# Questions at the Surface of a DsbA-like Domain

The target is a DsbA-like thioredoxin domain-containing protein from Bacillales. Its Cys16-Pro17-Phe18-Cys19 stretch matches the Cys-X-X-Cys motif typical of this disulfide-handling family. The binder is a small protein in which a loop joins two helices. At the start, helix 1 lies along target residues such as Arg191, Glu198 and Leu202, while the loop reaches a greasy pocket around Phe18 and Tyr57.

All structures and outcomes here are computed, not measured: each binding change reflects how a structure prediction model rates that variant's interface. "The template" means the best design so far, the one each variant is compared with.

Target sequence: MTEENHKLVIYSDFICPFCYIGKVNAERIQEQNPGMEIEWREFELHPEGQPDASGAYMAQALENVKMLAKEYNIDMKPEVLTEVTSDSRKALVGFEYAKEQGKPEEYREQVFHAYWVEGKDISEDDVLREIAETVGLSPDGLLAAIQNDTYNTELRKSIRGAYDAGITGVPTYVYGDYKTVGAQPVSTLQRMIDAQKEKDMLESDPTGLSCGPEGC

Starting binder, the first template: MRRRRRLRRYLRLLEEMMRDYEEAFPKGRGFFFRGDANEEDTEKAIREQLEEFENEFREEEEALRAL

## The loop and its flanking helices

Problem: Binder Phe32 sits in the loop and fills a pocket lined by target Cys16, Pro17, Phe18, Leu45, Tyr57, Ala61 and Leu81. Hypothetically, would F32Y, which adds a hydroxyl to that ring, make this binder worse at binding the target or better?

Solution: Neither, by prediction; it ranks about the same, and the template stays. The modelled pose shifts, leaving Tyr32 only lightly touching target Phe18, and Phe31 loses its packing on Val181 and Gly182. The polar hydroxyl may fit poorly in so greasy a pocket, but the listed contacts do not show what makes up for the loss.

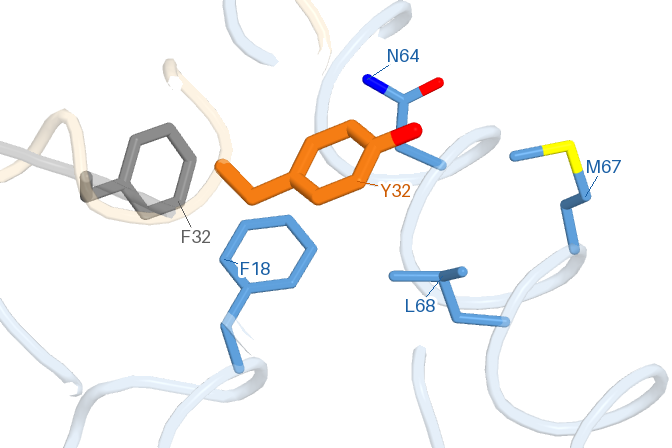
Close-up of F32Y, with the old side chain in gray, the new one in orange and target residues Phe18, Asn64, Met67 and Leu68 in blue. The close-ups each come from a single predicted structure, whose polar contacts are dashed; some don't hold up in repeat predictions, and the text doesn't count them.

Problem: Binder Asp36 is a charged loop residue with no steady partner on the target. Report the expected binding outcome of D36V relative to the template, when a greasy side chain replaces the acid.

Solution: Likely impaired, and by a large margin; the template is kept. The model no longer settles on a trustworthy placement. Asp36 had no target contact to lose, so the contacts do not explain this. Perhaps the acid matters to the binder's own loop.

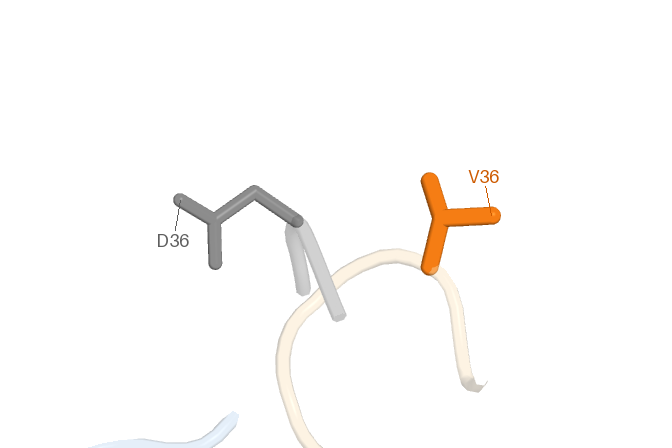
Close-up of D36V, where no target residue is close enough to be drawn.

Problem: Binder Tyr21, on helix 1, hydrogen-bonds to target Thr180 and to the backbone of Lys179 and Thr180. Thr42 and Ala63, on helix 2, have no steady target contact. Tell me what Y21M, T42Q and A63V together do to affinity for the target.

Solution: They lower it sharply, the model predicts, and the template is unchanged. No reliable pose emerges. Methionine cannot replace tyrosine's hydroxyl, so losing those hydrogen bonds is a plausible factor, but three mutations arrive together and none can be blamed alone.

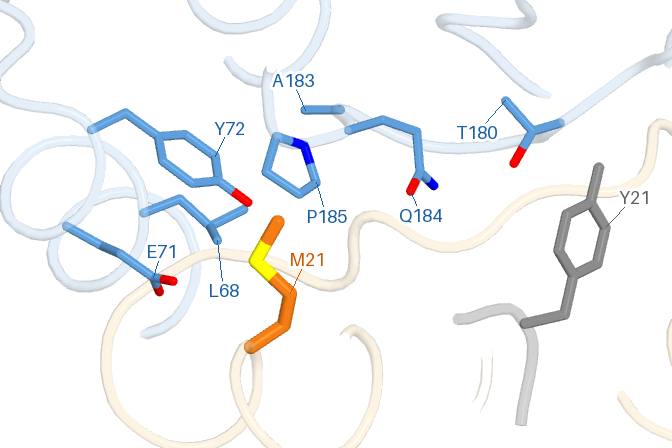
Close-up of Y21M, with target residues Leu68, Glu71, Tyr72, Thr180, Ala183, Gln184 and Pro185 drawn.

Problem: Binder Ala66 lies near the end of helix 2, away from the target. Hypothetically, would A66R, a long positive side chain in place of a tiny one, make this binder worse at binding or better?

Solution: Neither better nor worse, by prediction, so the template stands. Arg66 finds no steady partner on the target, just as Ala66 had none. A side chain that stays clear of the interface would be expected to matter little.

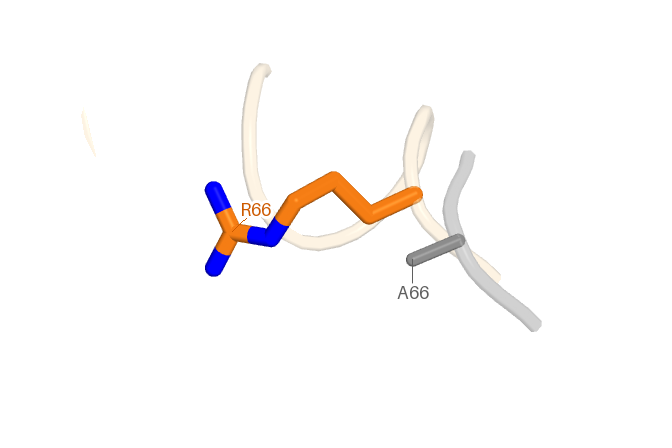
Close-up of A66R, where no target residue is close enough to be drawn.

Problem: Binder Arg29, in the loop, brushes target Asn64 without a firm contact. Report the expected binding outcome of R29Y relative to the template, when an aromatic ring replaces the positive charge.

Solution: Likely comparable, and the template does not change. Tyr29 makes only glancing contact with target Leu68, Gly182 and Gln184. One set of weak touches replaces another, which fits the flat prediction.

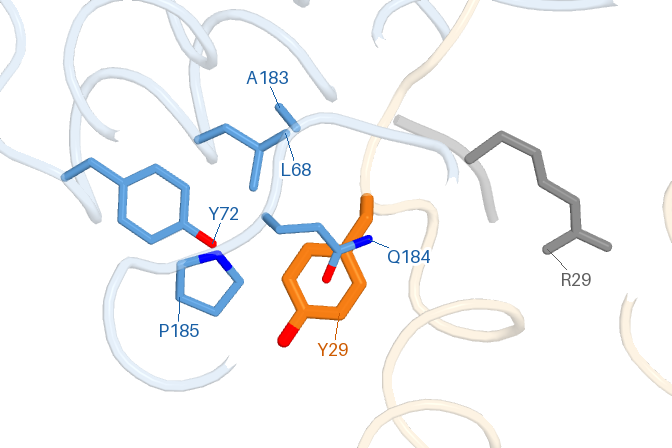
Close-up of R29Y, with target residues Leu68, Tyr72, Ala183, Gln184 and Pro185 drawn.

## Helix 1 and the surfaces beside it

Problem: On helix 1, binder Arg3 hydrogen-bonds to the backbone of target Leu202, Asp205 and Pro206, Arg6 forms a salt bridge with Glu198, and Leu13 packs on Arg191, Asp194 and Ala195. Tell me what R3W, R6K and L13I together do to affinity for the target.

Solution: They lower it greatly, according to the model, and the template is retained. Trp3 packs on Leu202 and Gly208 but loses the hydrogen bonds. Lys6 keeps its positive charge, yet in the model only its packing on Leu202 remains. Ile13 holds all of Leu13's contacts. The lost polar contacts may contribute, though the mutations cannot be separated.

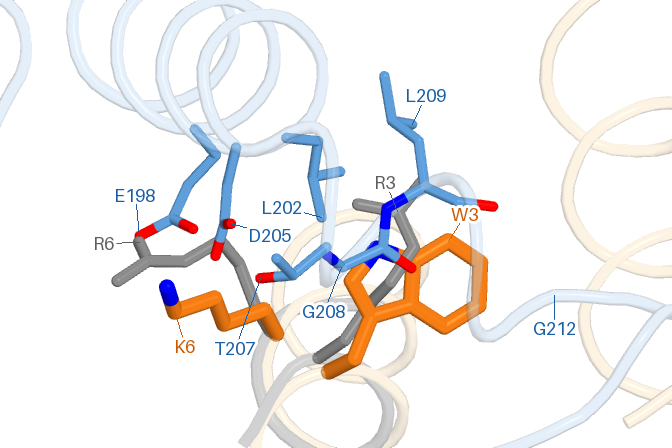
Close-up of R3W and R6K, with target residues Glu198, Leu202, Asp205, Thr207, Gly208, Leu209 and Gly212 drawn.

Problem: Three binder positions have no steady target contact: Ala24 at the end of helix 1, Ala37 in the loop and Glu60 on helix 2. Hypothetically, would A24F, A37P and E60Y together make this binder worse at binding the target or better?

Solution: Better, by prediction, and this variant becomes the template. Phe24 packs on target Ala183, Gln184 and Pro185, Pro37 on Tyr57, and Tyr60 on Leu202, while Leu14 loses its packing on Tyr178. New greasy contact at three idle positions plausibly helps, but the share due to each is unknown.

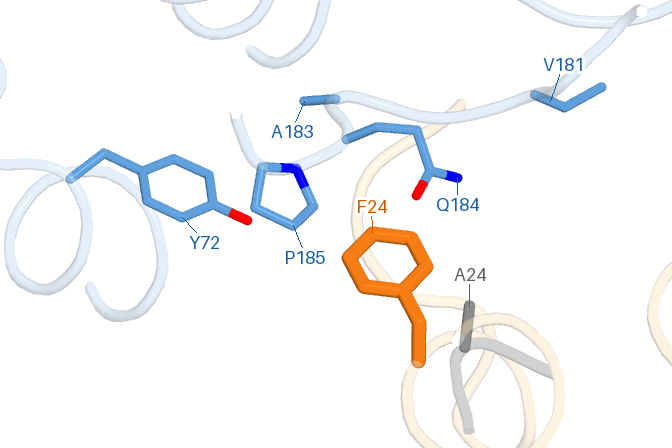
Close-up of A24F, with target residues Tyr72, Val181, Ala183, Gln184 and Pro185 drawn.

Problem: Binder Leu7, on helix 1, packs against target Leu202, one greasy side chain on another. Report the expected binding outcome of L7E relative to the template, when a negative charge takes that place.

Solution: Likely impaired, and the template stays in place. Glu7 still packs on Leu202, and Leu14 even regains Tyr178, so counting contacts would mislead. The likelier reason is character: a charged group is a poor match for a greasy neighbor.

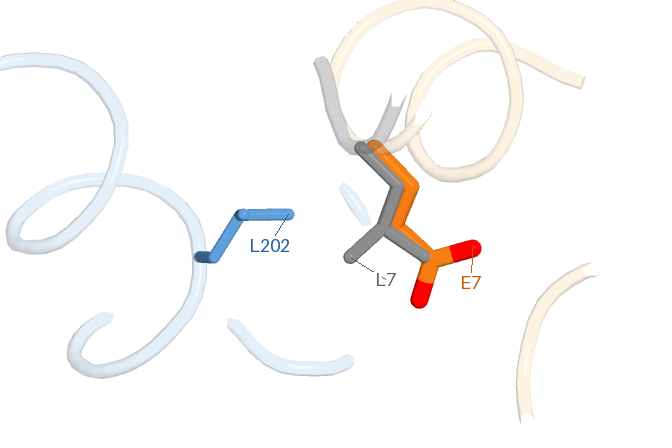
Close-up of L7E, with target residue Leu202 drawn.

Problem: Binder Phe31, in the loop, lies on target Val181 and Gly182. Tell me what F31Y, which keeps the ring but adds a hydroxyl, does to affinity for the target.

Solution: It leaves it about unchanged, the model suggests, and the template is not replaced. Tyr31 packs on the same two residues. Arg3 loses its hydrogen bonds to the backbone of Asp205 and Pro206, with little apparent cost. The shared aromatic ring probably accounts for the similarity.

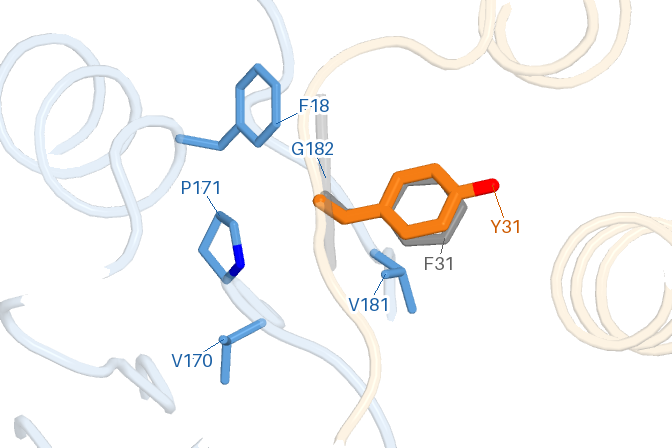
Close-up of F31Y, with target residues Phe18, Val170, Pro171, Val181 and Gly182 drawn.

Problem: Binder Phe25, where helix 1 gives way to the loop, packs on target Val181 and Gln184. Hypothetically, would F25R, trading the ring for a charge, make this binder worse at binding or better?

Solution: Neither, by prediction, and the template carries on. Arg25 has no steady target contact. Elsewhere, Tyr21 gains a hydrogen bond to the backbone of Val181 and Gln49 one to the backbone of Lys179, while Met17 loses Tyr178 and Phe24 loses Gln184. These gains and losses may roughly cancel.

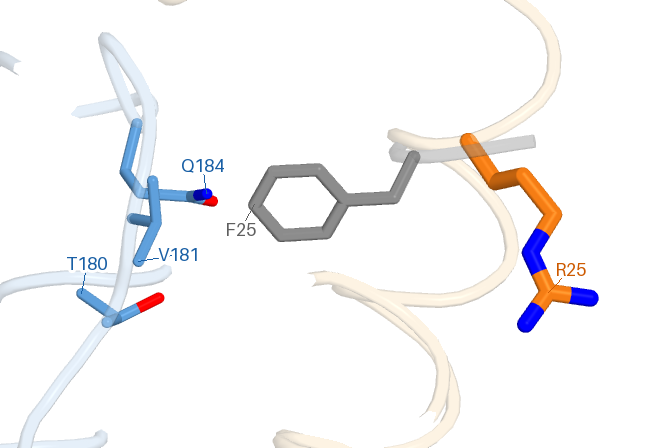
Close-up of F25R, with target residues Thr180, Val181 and Gln184 drawn.

Problem: Binder Tyr10, mid-helix 1, hydrogen-bonds to target Tyr178 and packs on Ala195, Glu198, Lys199 and Leu202. Report the expected binding outcome of Y10L relative to the template, when a smaller, wholly greasy side chain replaces it.

Solution: Likely improved, and this variant is the new template. Leu10 itself keeps only Ala195. Around it, however, Leu14 and Glu56 now pack on Tyr178, and Gln49 hydrogen-bonds to the backbone of Lys179. A less bulky side chain may let these neighbors settle closer.

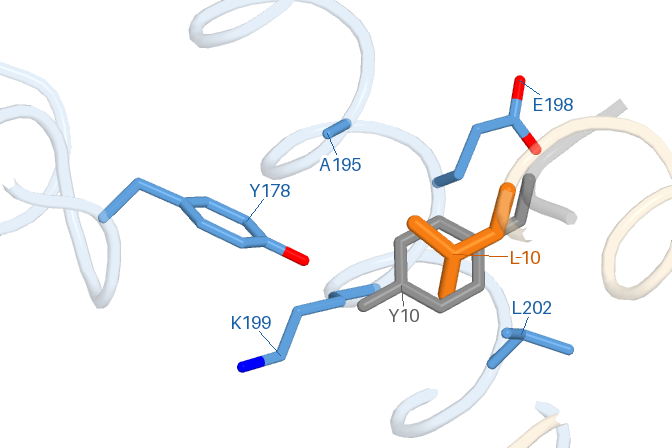
Close-up of Y10L, with target residues Tyr178, Ala195, Glu198, Lys199 and Leu202 drawn.

## Helix 2, helix 1 and the loop between

Problem: Binder Phe53, on helix 2, rests lightly near target Tyr178, Lys179 and Thr180. Tell me what F53Y, which offers a hydroxyl to this polar edge, does to affinity for the target.

Solution: It leaves it about unchanged, by prediction, so the template holds. Tyr53 gains a hydrogen bond to the backbone of Lys179, yet the model sees no clear benefit. One polar contact at an already loose spot may simply count for little.

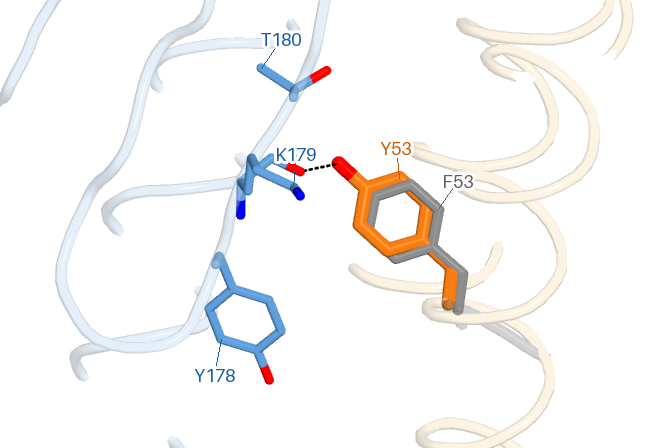
Close-up of F53Y, with target residues Tyr178, Lys179 and Thr180 drawn.

Problem: Binder Met17, on helix 1, packs on target Arg191 and Met192. Hypothetically, would M17R, which sets a positive charge beside target Arg191, make this binder worse at binding or better?

Solution: Far worse, the model predicts, and the template remains. It offers no dependable pose for the variant. Two like charges would repel, and the greasy partner for Met192 is gone; either could plausibly contribute.

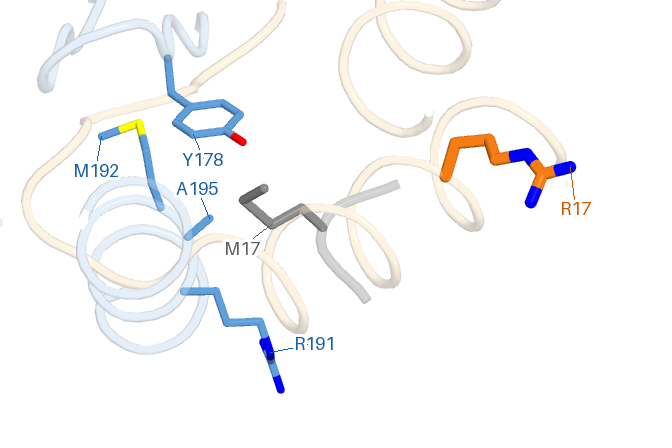
Close-up of M17R, with target residues Tyr178, Arg191, Met192 and Ala195 drawn.

Problem: In the loop, the backbone of binder Gly30 hydrogen-bonds with that of target Ala183, Phe31 packs on Val181 and Gly182, and Asn38 grazes Tyr57. Report the expected binding outcome of G30A, F31W and N38A together relative to the template.

Solution: Likely comparable, so nothing is carried forward. Ala30 keeps the backbone hydrogen bond and adds packing on Phe18, Trp31 keeps Phe31's contacts, and Ala38 gives up only a light touch. The largely preserved contacts fit the flat outcome, though opposing effects could be hidden.

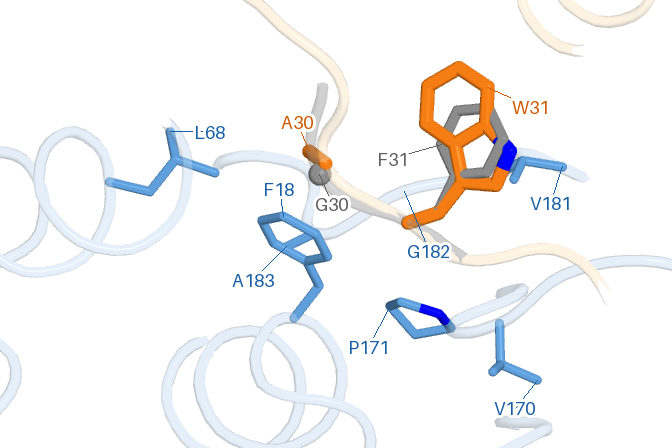
Close-up of F31W and G30A, with target residues Phe18, Leu68, Val170, Pro171, Val181, Gly182 and Ala183 drawn.

Problem: Binder Leu7 packs on target Leu202, Leu10 on Ala195, and Phe31 on Val181 and Gly182. Tell me what L7E, L10F and F31G together do to affinity for the target.

Solution: They lower it severely, by prediction, and the template is kept. Phe10 packs on Tyr178, Ala195, Glu198, Lys199 and Leu202, but Gly31 retains only faint touches and Glu16 loses its salt bridge with Arg191. L7E alone was predicted to hurt an earlier template; losing the ring at 31 may add to that, but the shares remain unresolved.

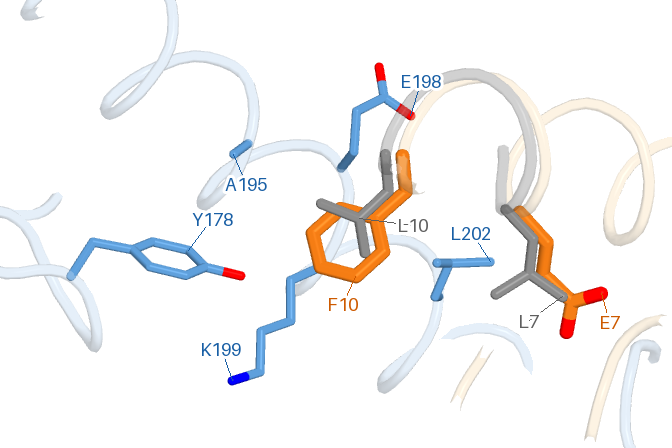
Close-up of L10F and L7E, with target residues Tyr178, Ala195, Glu198, Lys199 and Leu202 drawn.

Problem: Binder Arg34, in the loop, packs on target Phe43, Pro47 and Tyr163, hydrogen-bonds to Tyr163, and shares a backbone hydrogen bond with Thr168. Hypothetically, would R34M, removing the charge, make this binder worse at binding or better?

Solution: Better, by prediction, and the variant becomes the template. Met34 packs only on Thr168, so its own contacts do not explain the gain. The loop also resettles: Phe31 now packs on Phe18 and Phe32 on Val181. An uncharged side chain may simply be easier to bury here.

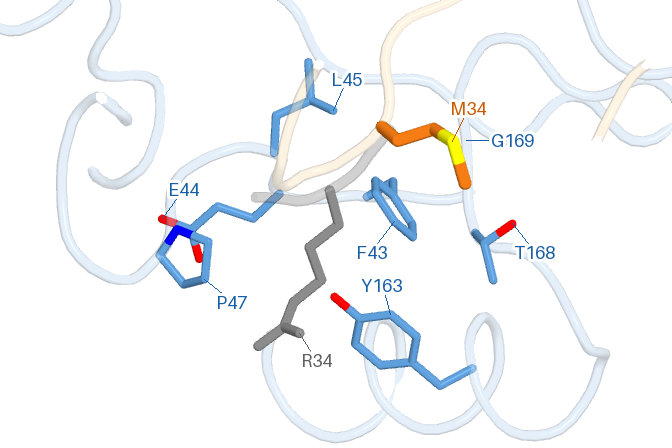
Close-up of R34M, with target residues Phe43, Glu44, Leu45, Pro47, Tyr163, Thr168 and Gly169 drawn.

Problem: Binder Thr42, on helix 2, hydrogen-bonds to target Tyr57. Report the expected binding outcome of T42V relative to the template, when a side chain of similar size but without a hydroxyl takes over.

Solution: Likely impaired, and the template stays. Val42 has no steady target contact, and Phe31 loses both its packing on Phe18 and its backbone hydrogen bond with Ala183. Since size barely changes, the missing hydroxyl is the likely cause.

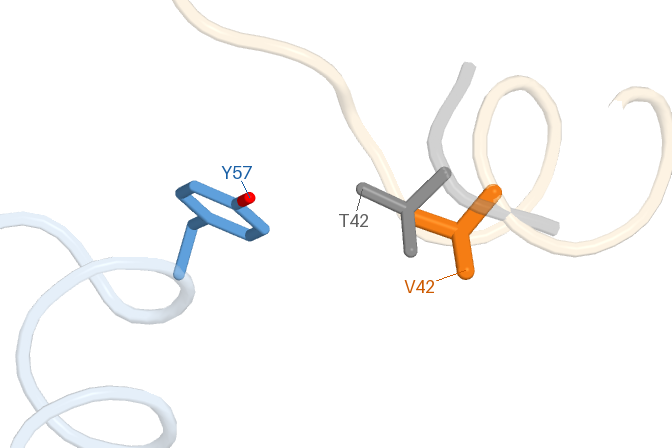
Close-up of T42V, with target residue Tyr57 drawn.

## The finished interface

The overall best is the R34M variant, which also carries A24F, A37P, E60Y and Y10L. It is predicted to bind far better than the starting design.

Final binder: MRRRRRLRRLLRLLEEMMRDYEEFFPKGRGFFFMGDPNEEDTEKAIREQLEEFENEFREYEEALRAL

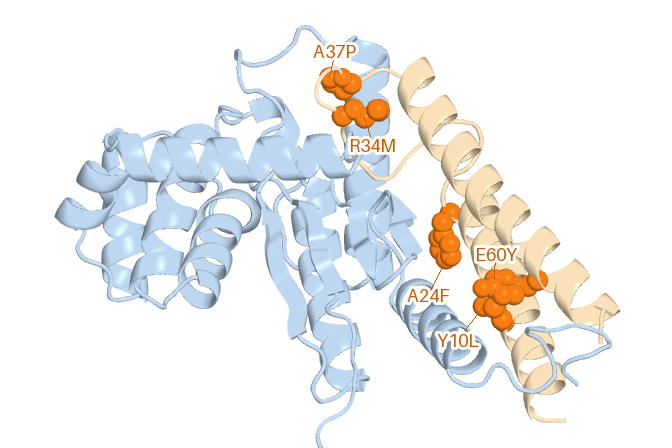
The whole final complex, with the target in pale blue, the binder in pale orange and the side chains that differ from the start as orange spheres.

What does this target want from a binder? Along helix 1, the predictions favor greasy side chains at 7, 10 and 17, facing Leu202, Ala195 and the Arg191-Met192 patch. They disfavor Glu at 7 and Arg at 17. Charges belong where they meet their opposites: Arg6 and Arg9 face target Glu198, while Glu16 and Asp20 face Arg191.

In the loop, Phe33 fills the pocket around Phe18, Tyr57 and Leu81 in the final model, with Phe31 and Phe32 beside it. Position 31 tolerates Tyr, and Trp in company; Gly there appeared only in a failing combination. Position 34 favors Met over Arg, and Val is best avoided at 36.

On helix 2, Thr42 earns its place through its hydroxyl's partner, Tyr57. Phe24, Pro37 and Tyr60 add contact and were favored as a set, so their separate worth is open. Positions 25, 29, 53 and 66 each accepted the one change tried, which makes them reasonable places to adjust other properties.